The target is an anti-sigma factor antagonist from Mycobacteriaceae.

Target sequence: MKLTLSVHSSAHAARVRVVGDLDYGTAGLLVDTVSELLRDKGTLRDLHLDFTELAFCDSAGLSSLVRIHQRASAAGMHLHLDHRTPQLDRVLNITGLLEFLTTRPSAQESAESGASAESGESDIG

Starting binder sequence: MSLVEKAKKLVEEVEELVEKAEELVEEGEAEEVTDELRRQADQLLHEALKIAYEYDDDGDDPYLRSLLRTFAARFIKVQEYIEELEELSQ

Folding the sequences together gives this model.
């Protein structure tokens, strides 16, 4: 196993420090860990993946980040990719994935009621 | 094959995966099918990353960049369908 994860959570935020290689053999561990956090900690608003000690990330690793974003977004959480390595930054930027992976969940997804209907009358533009 | 031609082929292949994944969602397929979809999508992403790295070496090509971004958007769509398949199999 070439991936170690350290999880620290509070009432509204979780931080997962990602140490080592995020690849085809290890990406599942990250996804499973995040999925458990999303299930167990329904009050989380922000999820931080800390890449300070990320050594390697291949296409399976990138795929897992997309998957994580989709699950976090569906749960109304904002995904943050902290301390991205230069290599990770480069491929995320060239492909346009960085914009996608750091997009705040929509207000409709975050609000399970029809609260946006009340704000429509003040949006005259 | 040029980088542009490679990228165009990858866009076509990921579009085929989008269509396959969408059809499987409509049919309610099993979880083991989603693993195969992920492997196929990840392989295409691997090839797209190779092109992305070579893109820097070739200088600025707006069309190639747009193809890589189109690929990524469709790749994301495949991942969305895969998530739906996993939800259906719960």
């Amino acid at each position: 196993m070439k991936l170690t994860l350290s999880v620290h959570s509070s009432a509204h935020a979780a931080r997962v420090r990602v140490v080592g290689d995020l690849d085809y053999g290890t990406a599942g561990l990250l996804v499973d860990t995040v999925s458990e956090l999303l299930r167990d900690k329904g009050t989380l608003r922000d999820l931080h993946l800390d890449f300070t000690e990320l050594a390697f990330c291949d296409s399976a690793g990138l795929s897992s980040l997309v998957r994580i974003h989709q699950r976090a977004s569906a749960a109304g959480m904002h995904l943050h990719l902290d301390h991205r390595t230069p290599q990770l930054d480069r491929v995320l930027n060239i492909t346009g994935l960085l914009e996608f992976l750091t997009t705040r969940p929509s207000a409709q997804e975050s609000a399970e009621s029809g609260a946006s209907a009340e704000s429509g009358e003040s949006d005259i533009g | 094959m040029s980088l542009v031609e490679k990228a165009k082929k990858l866009v076509e292949e990921v579009e085929e995966l989008v269509e396959k994944a969408e059809e499987l969602v409509e049919e309610g397929e099993a979880e083991e099918v989603t693993d195969e979809l992920r492997r196929q999508a990840d392989q295409l992403l691997h090839e797209a990353l190779k092109i992305a790295y070579e893109y820097d070496d070739d200088g600025d090509d707006p069309y190639l960049r747009s193809l890589l971004r189109t690929f990524a958007a469709r790749f994301i769509k495949v991942q969305e369908y895969i998530e739906e398949l996993e939800e259906l199999s719960q």

All structures described here were computed, and every effect on binding is a prediction rather than a measurement.

## Trial 1

Substituting R38A in the binder's helix 2 and R65N, R69I and F75G in helix 3 brought a large predicted loss. Binder R69 had formed a salt bridge with target E99, and F75 had rested against target S63 and V66. Isoleucine cannot pair with a charge and glycine has no side chain to bury, but the variant could not be placed reliably, so the cause remained uncertain.

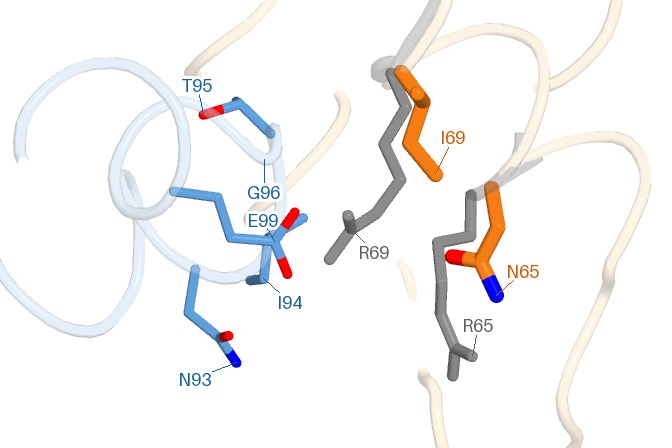
R69I and R65N laid onto the earlier pose near target N93, I94, G96 and E99, with old side chains gray, new ones orange and target residues blue. Dashes in these pictures mark polar contacts in a single prediction; the description keeps to bonds found in a majority of the models.

## Trial 2

D56T, in the binder's loop, and A72K, in helix 3, gave a predicted loss. Threonine gave up the aspartate's salt bridge to target R90. Where alanine had met target L97, lysine spread across T95, G96 and L97, while binder R69 lost its bridge to target E99. A long, charged side chain may have been a poor match for that largely nonpolar patch.

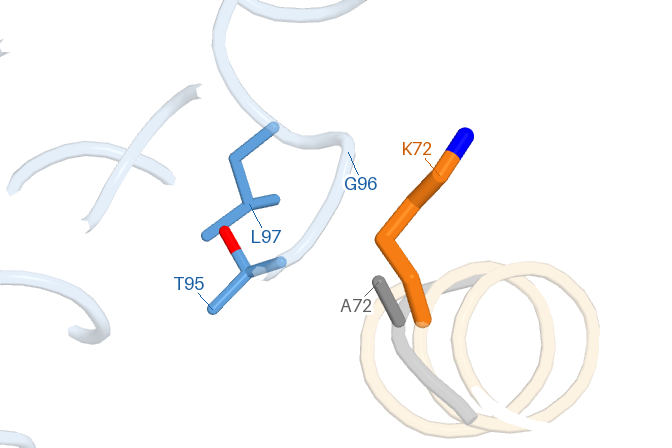
A72K beside target T95, G96 and L97.

## Trial 3

With F75Q and E80Y, both in helix 3, the predicted loss was large. Glutamine only brushed target S63, whereas phenylalanine had covered S63 and V66. The new tyrosine reached target Q70 and F100, but binder I76 lost a backbone hydrogen bond with Q70. Added contact at the edge probably could not repay the loss of a central hydrophobic ring.

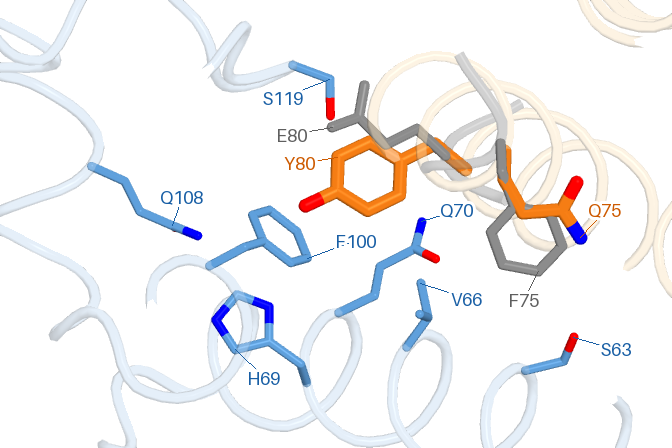
E80Y and F75Q with target S63, V66, Q70 and F100.

## Trial 4

R38V and A52E in helix 2, together with Q79L and E83R in helix 3, produced a large predicted loss. The binder shifted, bringing its L79 against a broad target surface from S59 to V66. Binder E83 had formed salt bridges with target R67 and R71, so arginine there replaced attraction with likely repulsion. The glutamate at binder position 52 also put a charge against hydrophobic target I94.

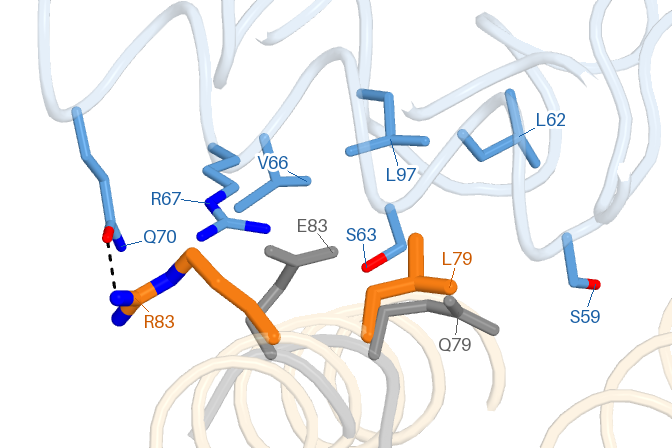
Q79L and E83R near target S63, V66, R67 and Q70, with the old binder laid onto the new pose.

## Trial 5

The helix 2 substitutions D42N and H46D left predicted binding about the same. Asparagine preserved the aspartate's hydrogen bonds with target S59 and S63, suggesting that this site needed a polar group more than a negative charge. Binder residue 46 merely grazed target S59, before and after.

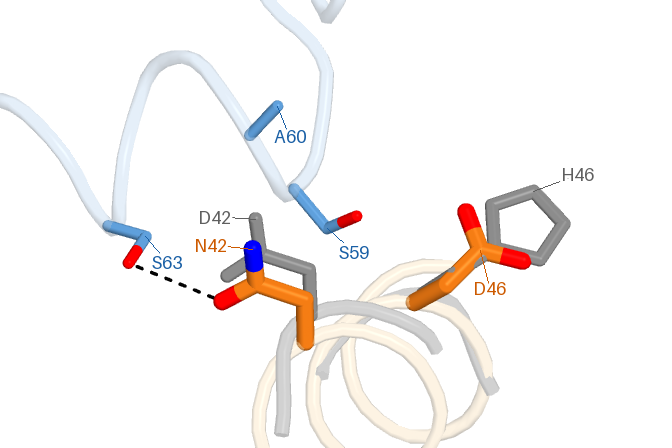
D42N and H46D with target S59, A60 and S63.

## Trial 6

Q43A and Y53N, also in helix 2, made no appreciable difference to the prediction. Binder residue 43 had no lasting contact in either form. Tyrosine had leaned on target V91, while asparagine only skimmed Q87 and V91, so the ring appeared dispensable in this design.

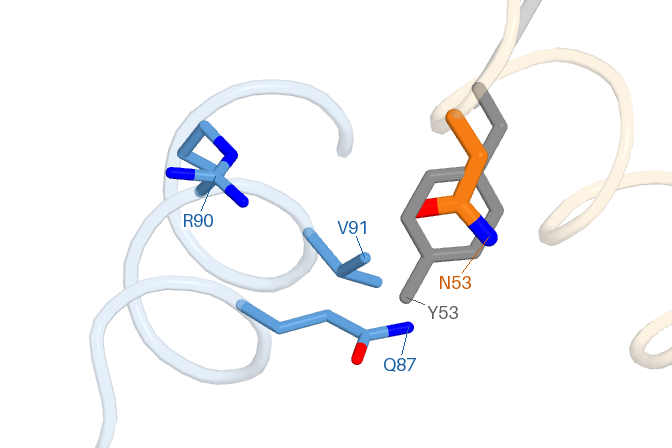
Y53N near target Q87, R90 and V91.

## Trial 7

L68M and Q79L, in helix 3, yielded a predicted gain, and the variant became the working design. Methionine settled against target T95, which leucine had scarcely reached. At binder position 79, leucine kept the contact with target V66 but offered it a wholly nonpolar surface. Binder A52 also gained a backbone hydrogen bond with target R90, although the bridge from binder R69 to target E99 disappeared. Better hydrophobic matching plausibly helped, but neither substitution was tested alone.

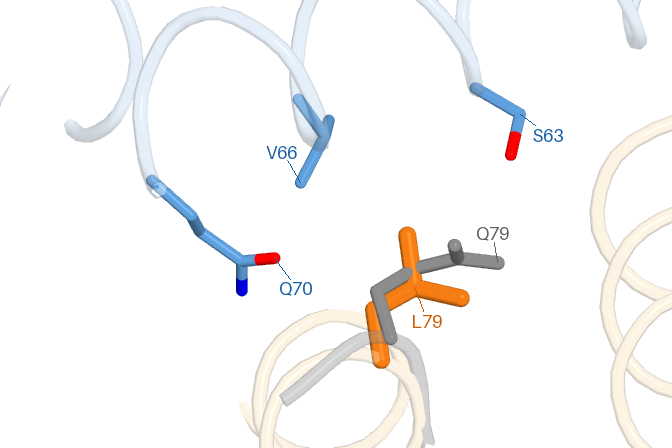
Q79L beside target S63, V66 and Q70.

## Trial 8

A large predicted loss followed D42K, L45E and A52E in helix 2 and A72V in helix 3. No dependable pose emerged. In the working design, binder L45 lay against target S59, L62 and S63, A52 against V91 and I94, and A72 against G96, L97 and F100. Burying glutamates at the first two sites would probably be costly. Lysine also replaced the binder's hydrogen-bond partner for target S63.

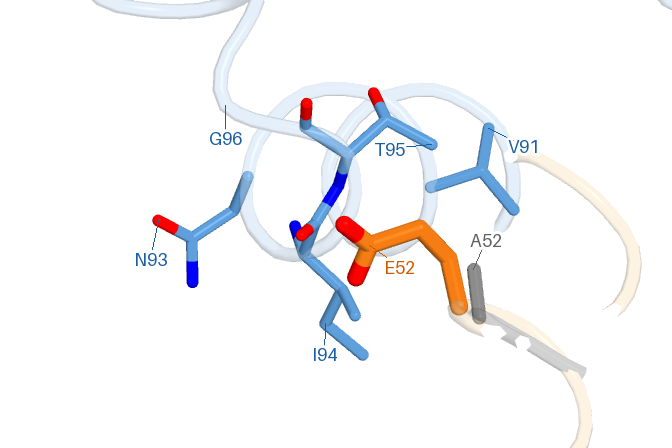
A52E laid onto the earlier pose near target V91, I94 and T95.

## Trial 9

R38L and H46G in helix 2, with R65G and A72G in helix 3, brought neither a predicted gain nor a loss. Leucine stayed against target R67 without the arginine's like charge. Glycine at binder position 65 gave up hydrogen bonds to target N93, and at 72 it made only faint contact with target T95 to L97. Binder L45, meanwhile, reached target T95 and L97. These changes may have offset one another, and none was kept.

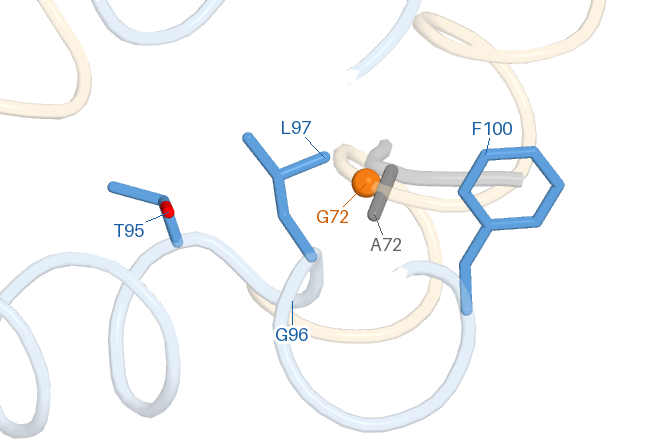
A72G with target T95, G96, L97 and F100.

## Trial 10

Combining L45Y in helix 2, Y55F in the loop, and L79N and E86Q in helix 3 led to a large predicted loss. Tyrosine at binder position 45 formed a hydrogen bond with target T95, but its bulk may have disturbed the fit, since binder A52 and R65 lost hydrogen bonds to the target. Asparagine put a polar amide against target V66, and glutamine reduced a salt bridge with target R71 to a hydrogen bond.

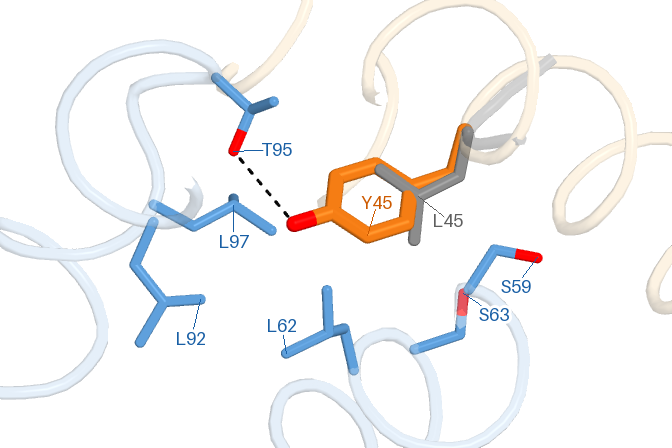
L45Y among target S59, L62, T95 and L97.

## Trial 11

The helix 3 pair R65N and A72H resulted in a large predicted loss, with no trustworthy pose. Binder R65 had hydrogen-bonded to target N93, and A72 had nestled against target G96, L97 and F100. Because glycine at both positions had been tolerated in trial 9, crowding by histidine seemed a likelier explanation than the missing arginine. R65N had also appeared in trial 1, however, and could not be cleared.

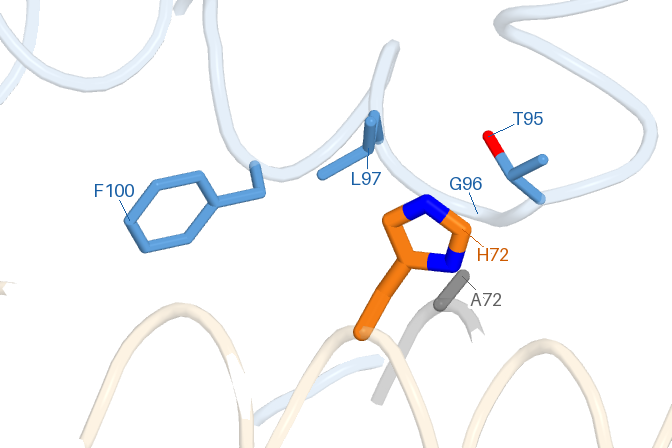
A72H beside target T95, G96, L97 and F100.

## Trial 12

R38L, D42N and L49I in helix 2, plus S66A in helix 3, gave a predicted gain. All were carried forward into the working design alongside L68M and Q79L. Leucine removed a positive charge near target R67, which gained a salt bridge to binder E86 while losing one to E83. Asparagine retained the hydrogen bond with target S63 and added a backbone one with S59. Isoleucine traded contact with charged target D58 for hydrophobic L62, keeping S59 and V91. Binder residue 66 stayed off the interface. R38L and D42N had each appeared in neutral trials, which hinted at L49I or the combination as the source.

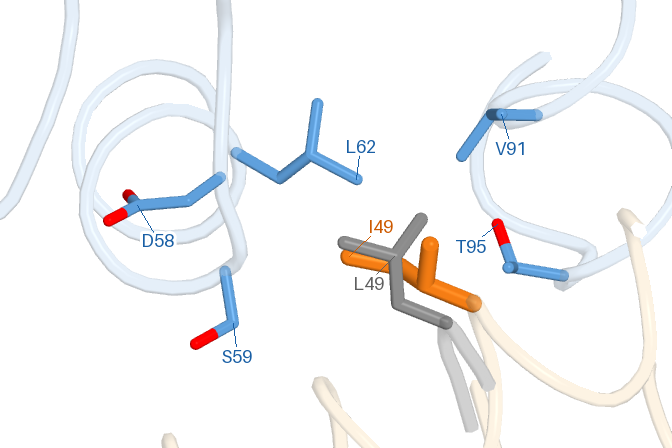
L49I with target D58, S59, L62 and V91.

## Trial 13

Introducing L38W in helix 2 and R65L, L79N and E80Y in helix 3 caused a predicted loss. Tryptophan reached target Y24, A60 and S63, and tyrosine met Q70. However, leucine at binder position 65 could not hydrogen-bond to target N93, and asparagine at 79 lost target S63 while presenting a polar group to V66. As in trial 3, extra aromatic surface at the edge apparently did not compensate.

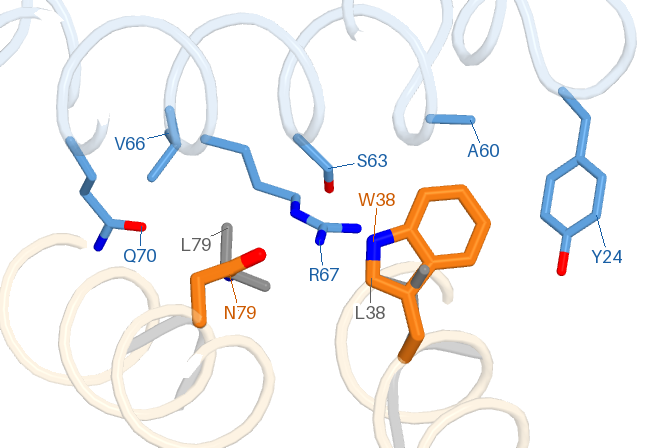
L79N and L38W near target Y24, A60, S63 and V66.

## Trial 14

For N42L, A52I and Y53T in helix 2, with E83Q in helix 3, the predicted loss was large. Leucine forfeited the hydrogen bond to target S63, threonine lost touch with Q87 and V91, and glutamine abandoned the salt bridge to R71. Isoleucine made wider contact than alanine, spanning target R90, V91 and I94. The lost polar pairings may have outweighed this, or the larger side chain may itself have strained the fit.

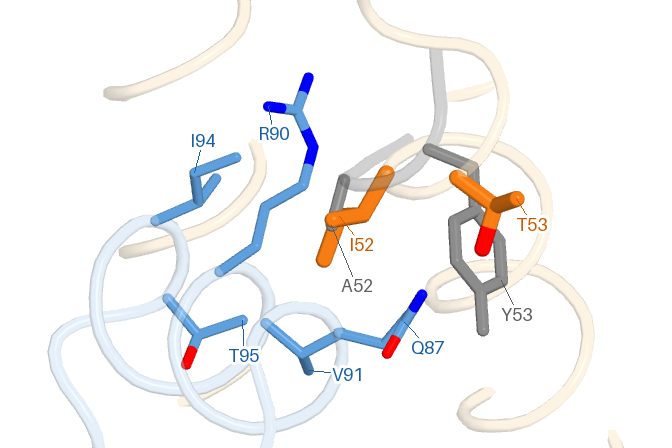
A52I and Y53T beside target Q87, R90, V91 and I94.

## Trial 15

Y53R in helix 2, Y55F in the loop, and R65P and F75W in helix 3 amounted to a predicted loss. Tryptophan extended the phenylalanine's contact from target S63 to V66 and L97, but the other substitutions loosened the hold on the target's Q87 to I94 stretch. Arginine lost the hydrogen bond to Q87, and binder F55 and P65 made no persistent contact. Proline could also have distorted the helix.

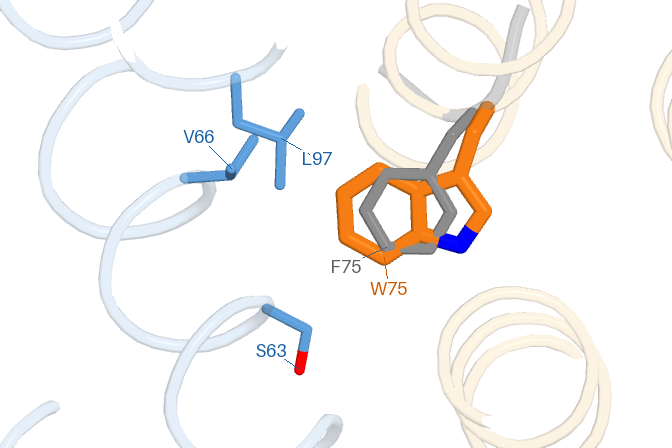
F75W with target S63, V66 and L97.

## Trial 16

A large predicted loss came with N42D and L45F in helix 2, D57E in the loop and E80Q in helix 3. Aspartate kept the hydrogen bond to target S63 but lost the one with S59. Glutamate, despite retaining the charge, lost binder D57's salt bridge to target R90. Phenylalanine met the same target residues as leucine, yet hydrogen bonds from binder A52 and R65 vanished, as they had with L45Y. An aromatic ring was probably too bulky there.

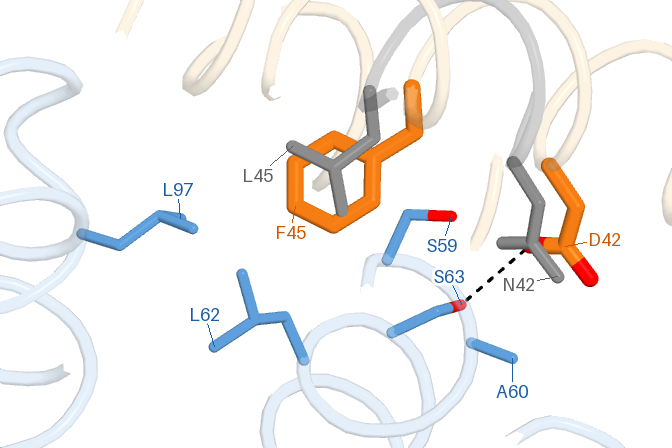
L45F and N42D among target S59, L62, S63 and L97.

## Trial 17

Y53F in helix 2 and R65M, M68Y and L79Q in helix 3 registered a large predicted loss. The first two removed hydrogen bonds to target Q87 and N93, and tyrosine was less snug against target T95 than methionine had been. Glutamine gained a hydrogen bond with target S63 but again set a polar group against V66. Both substitutions from trial 7 had thus been displaced, which may explain part of the decline.

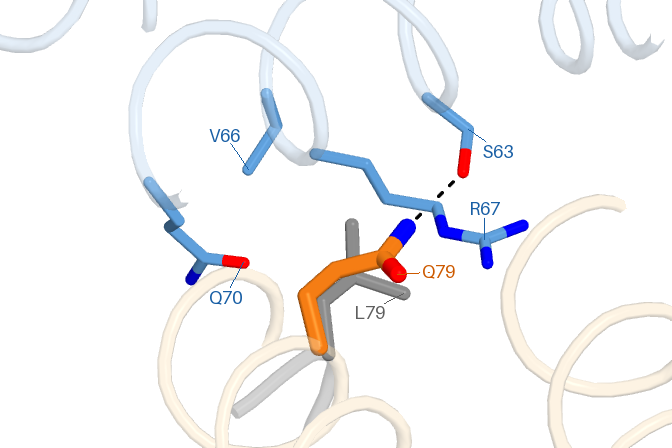
L79Q near target S63, V66, R67 and Q70.

## What the predictions favor

The best design overall was the working design from trial 12, which had a confidently predicted interface and differed from the start by R38L, D42N, L49I, S66A, L68M and Q79L.

Final binder sequence: MSLVEKAKKLVEEVEELVEKAEELVEEGEAEEVTDELLRQANQLLHEAIKIAYEYDDDGDDPYLRALMRTFAARFIKVLEYIEELEELSQ

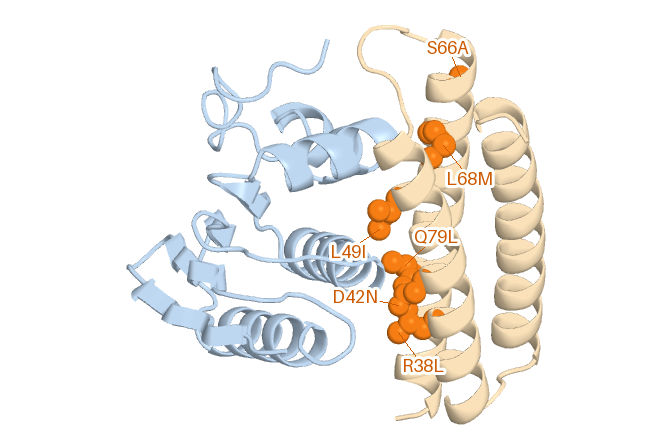
The whole final complex, with the target pale blue, the binder pale orange and the side chains that differ from the start as orange spheres.

Substitutions were always tested in groups, so preferences at single positions remain inferences. The predictions favored a hydrophobic center over target L62, V66, V91, T95, L97 and F100, supplied by binder L45, I49, M68, F75, I76 and L79. Size appeared to matter as well, with leucine preferred at binder position 45, alanine at 52, and alanine or glycine at 72, opposite target G96 and L97.

Around that center, the favored binder offered a small hydrogen-bonding side chain at 42 for target S59 and S63, and acidic residues for the target's arginines: D57 for R90, and E83 and E86 for R67 and R71. Binder Y53, Y55 and R65 lined the target's Q87 to I94 stretch, although Y53 and R65 were each replaced once without a net predicted loss.

The predictions argued against charges or aromatic rings at binder position 45, larger side chains at 52 and 72, polar residues at 75 and 79, and removing or reversing the negative charge that faces target R67 and R71.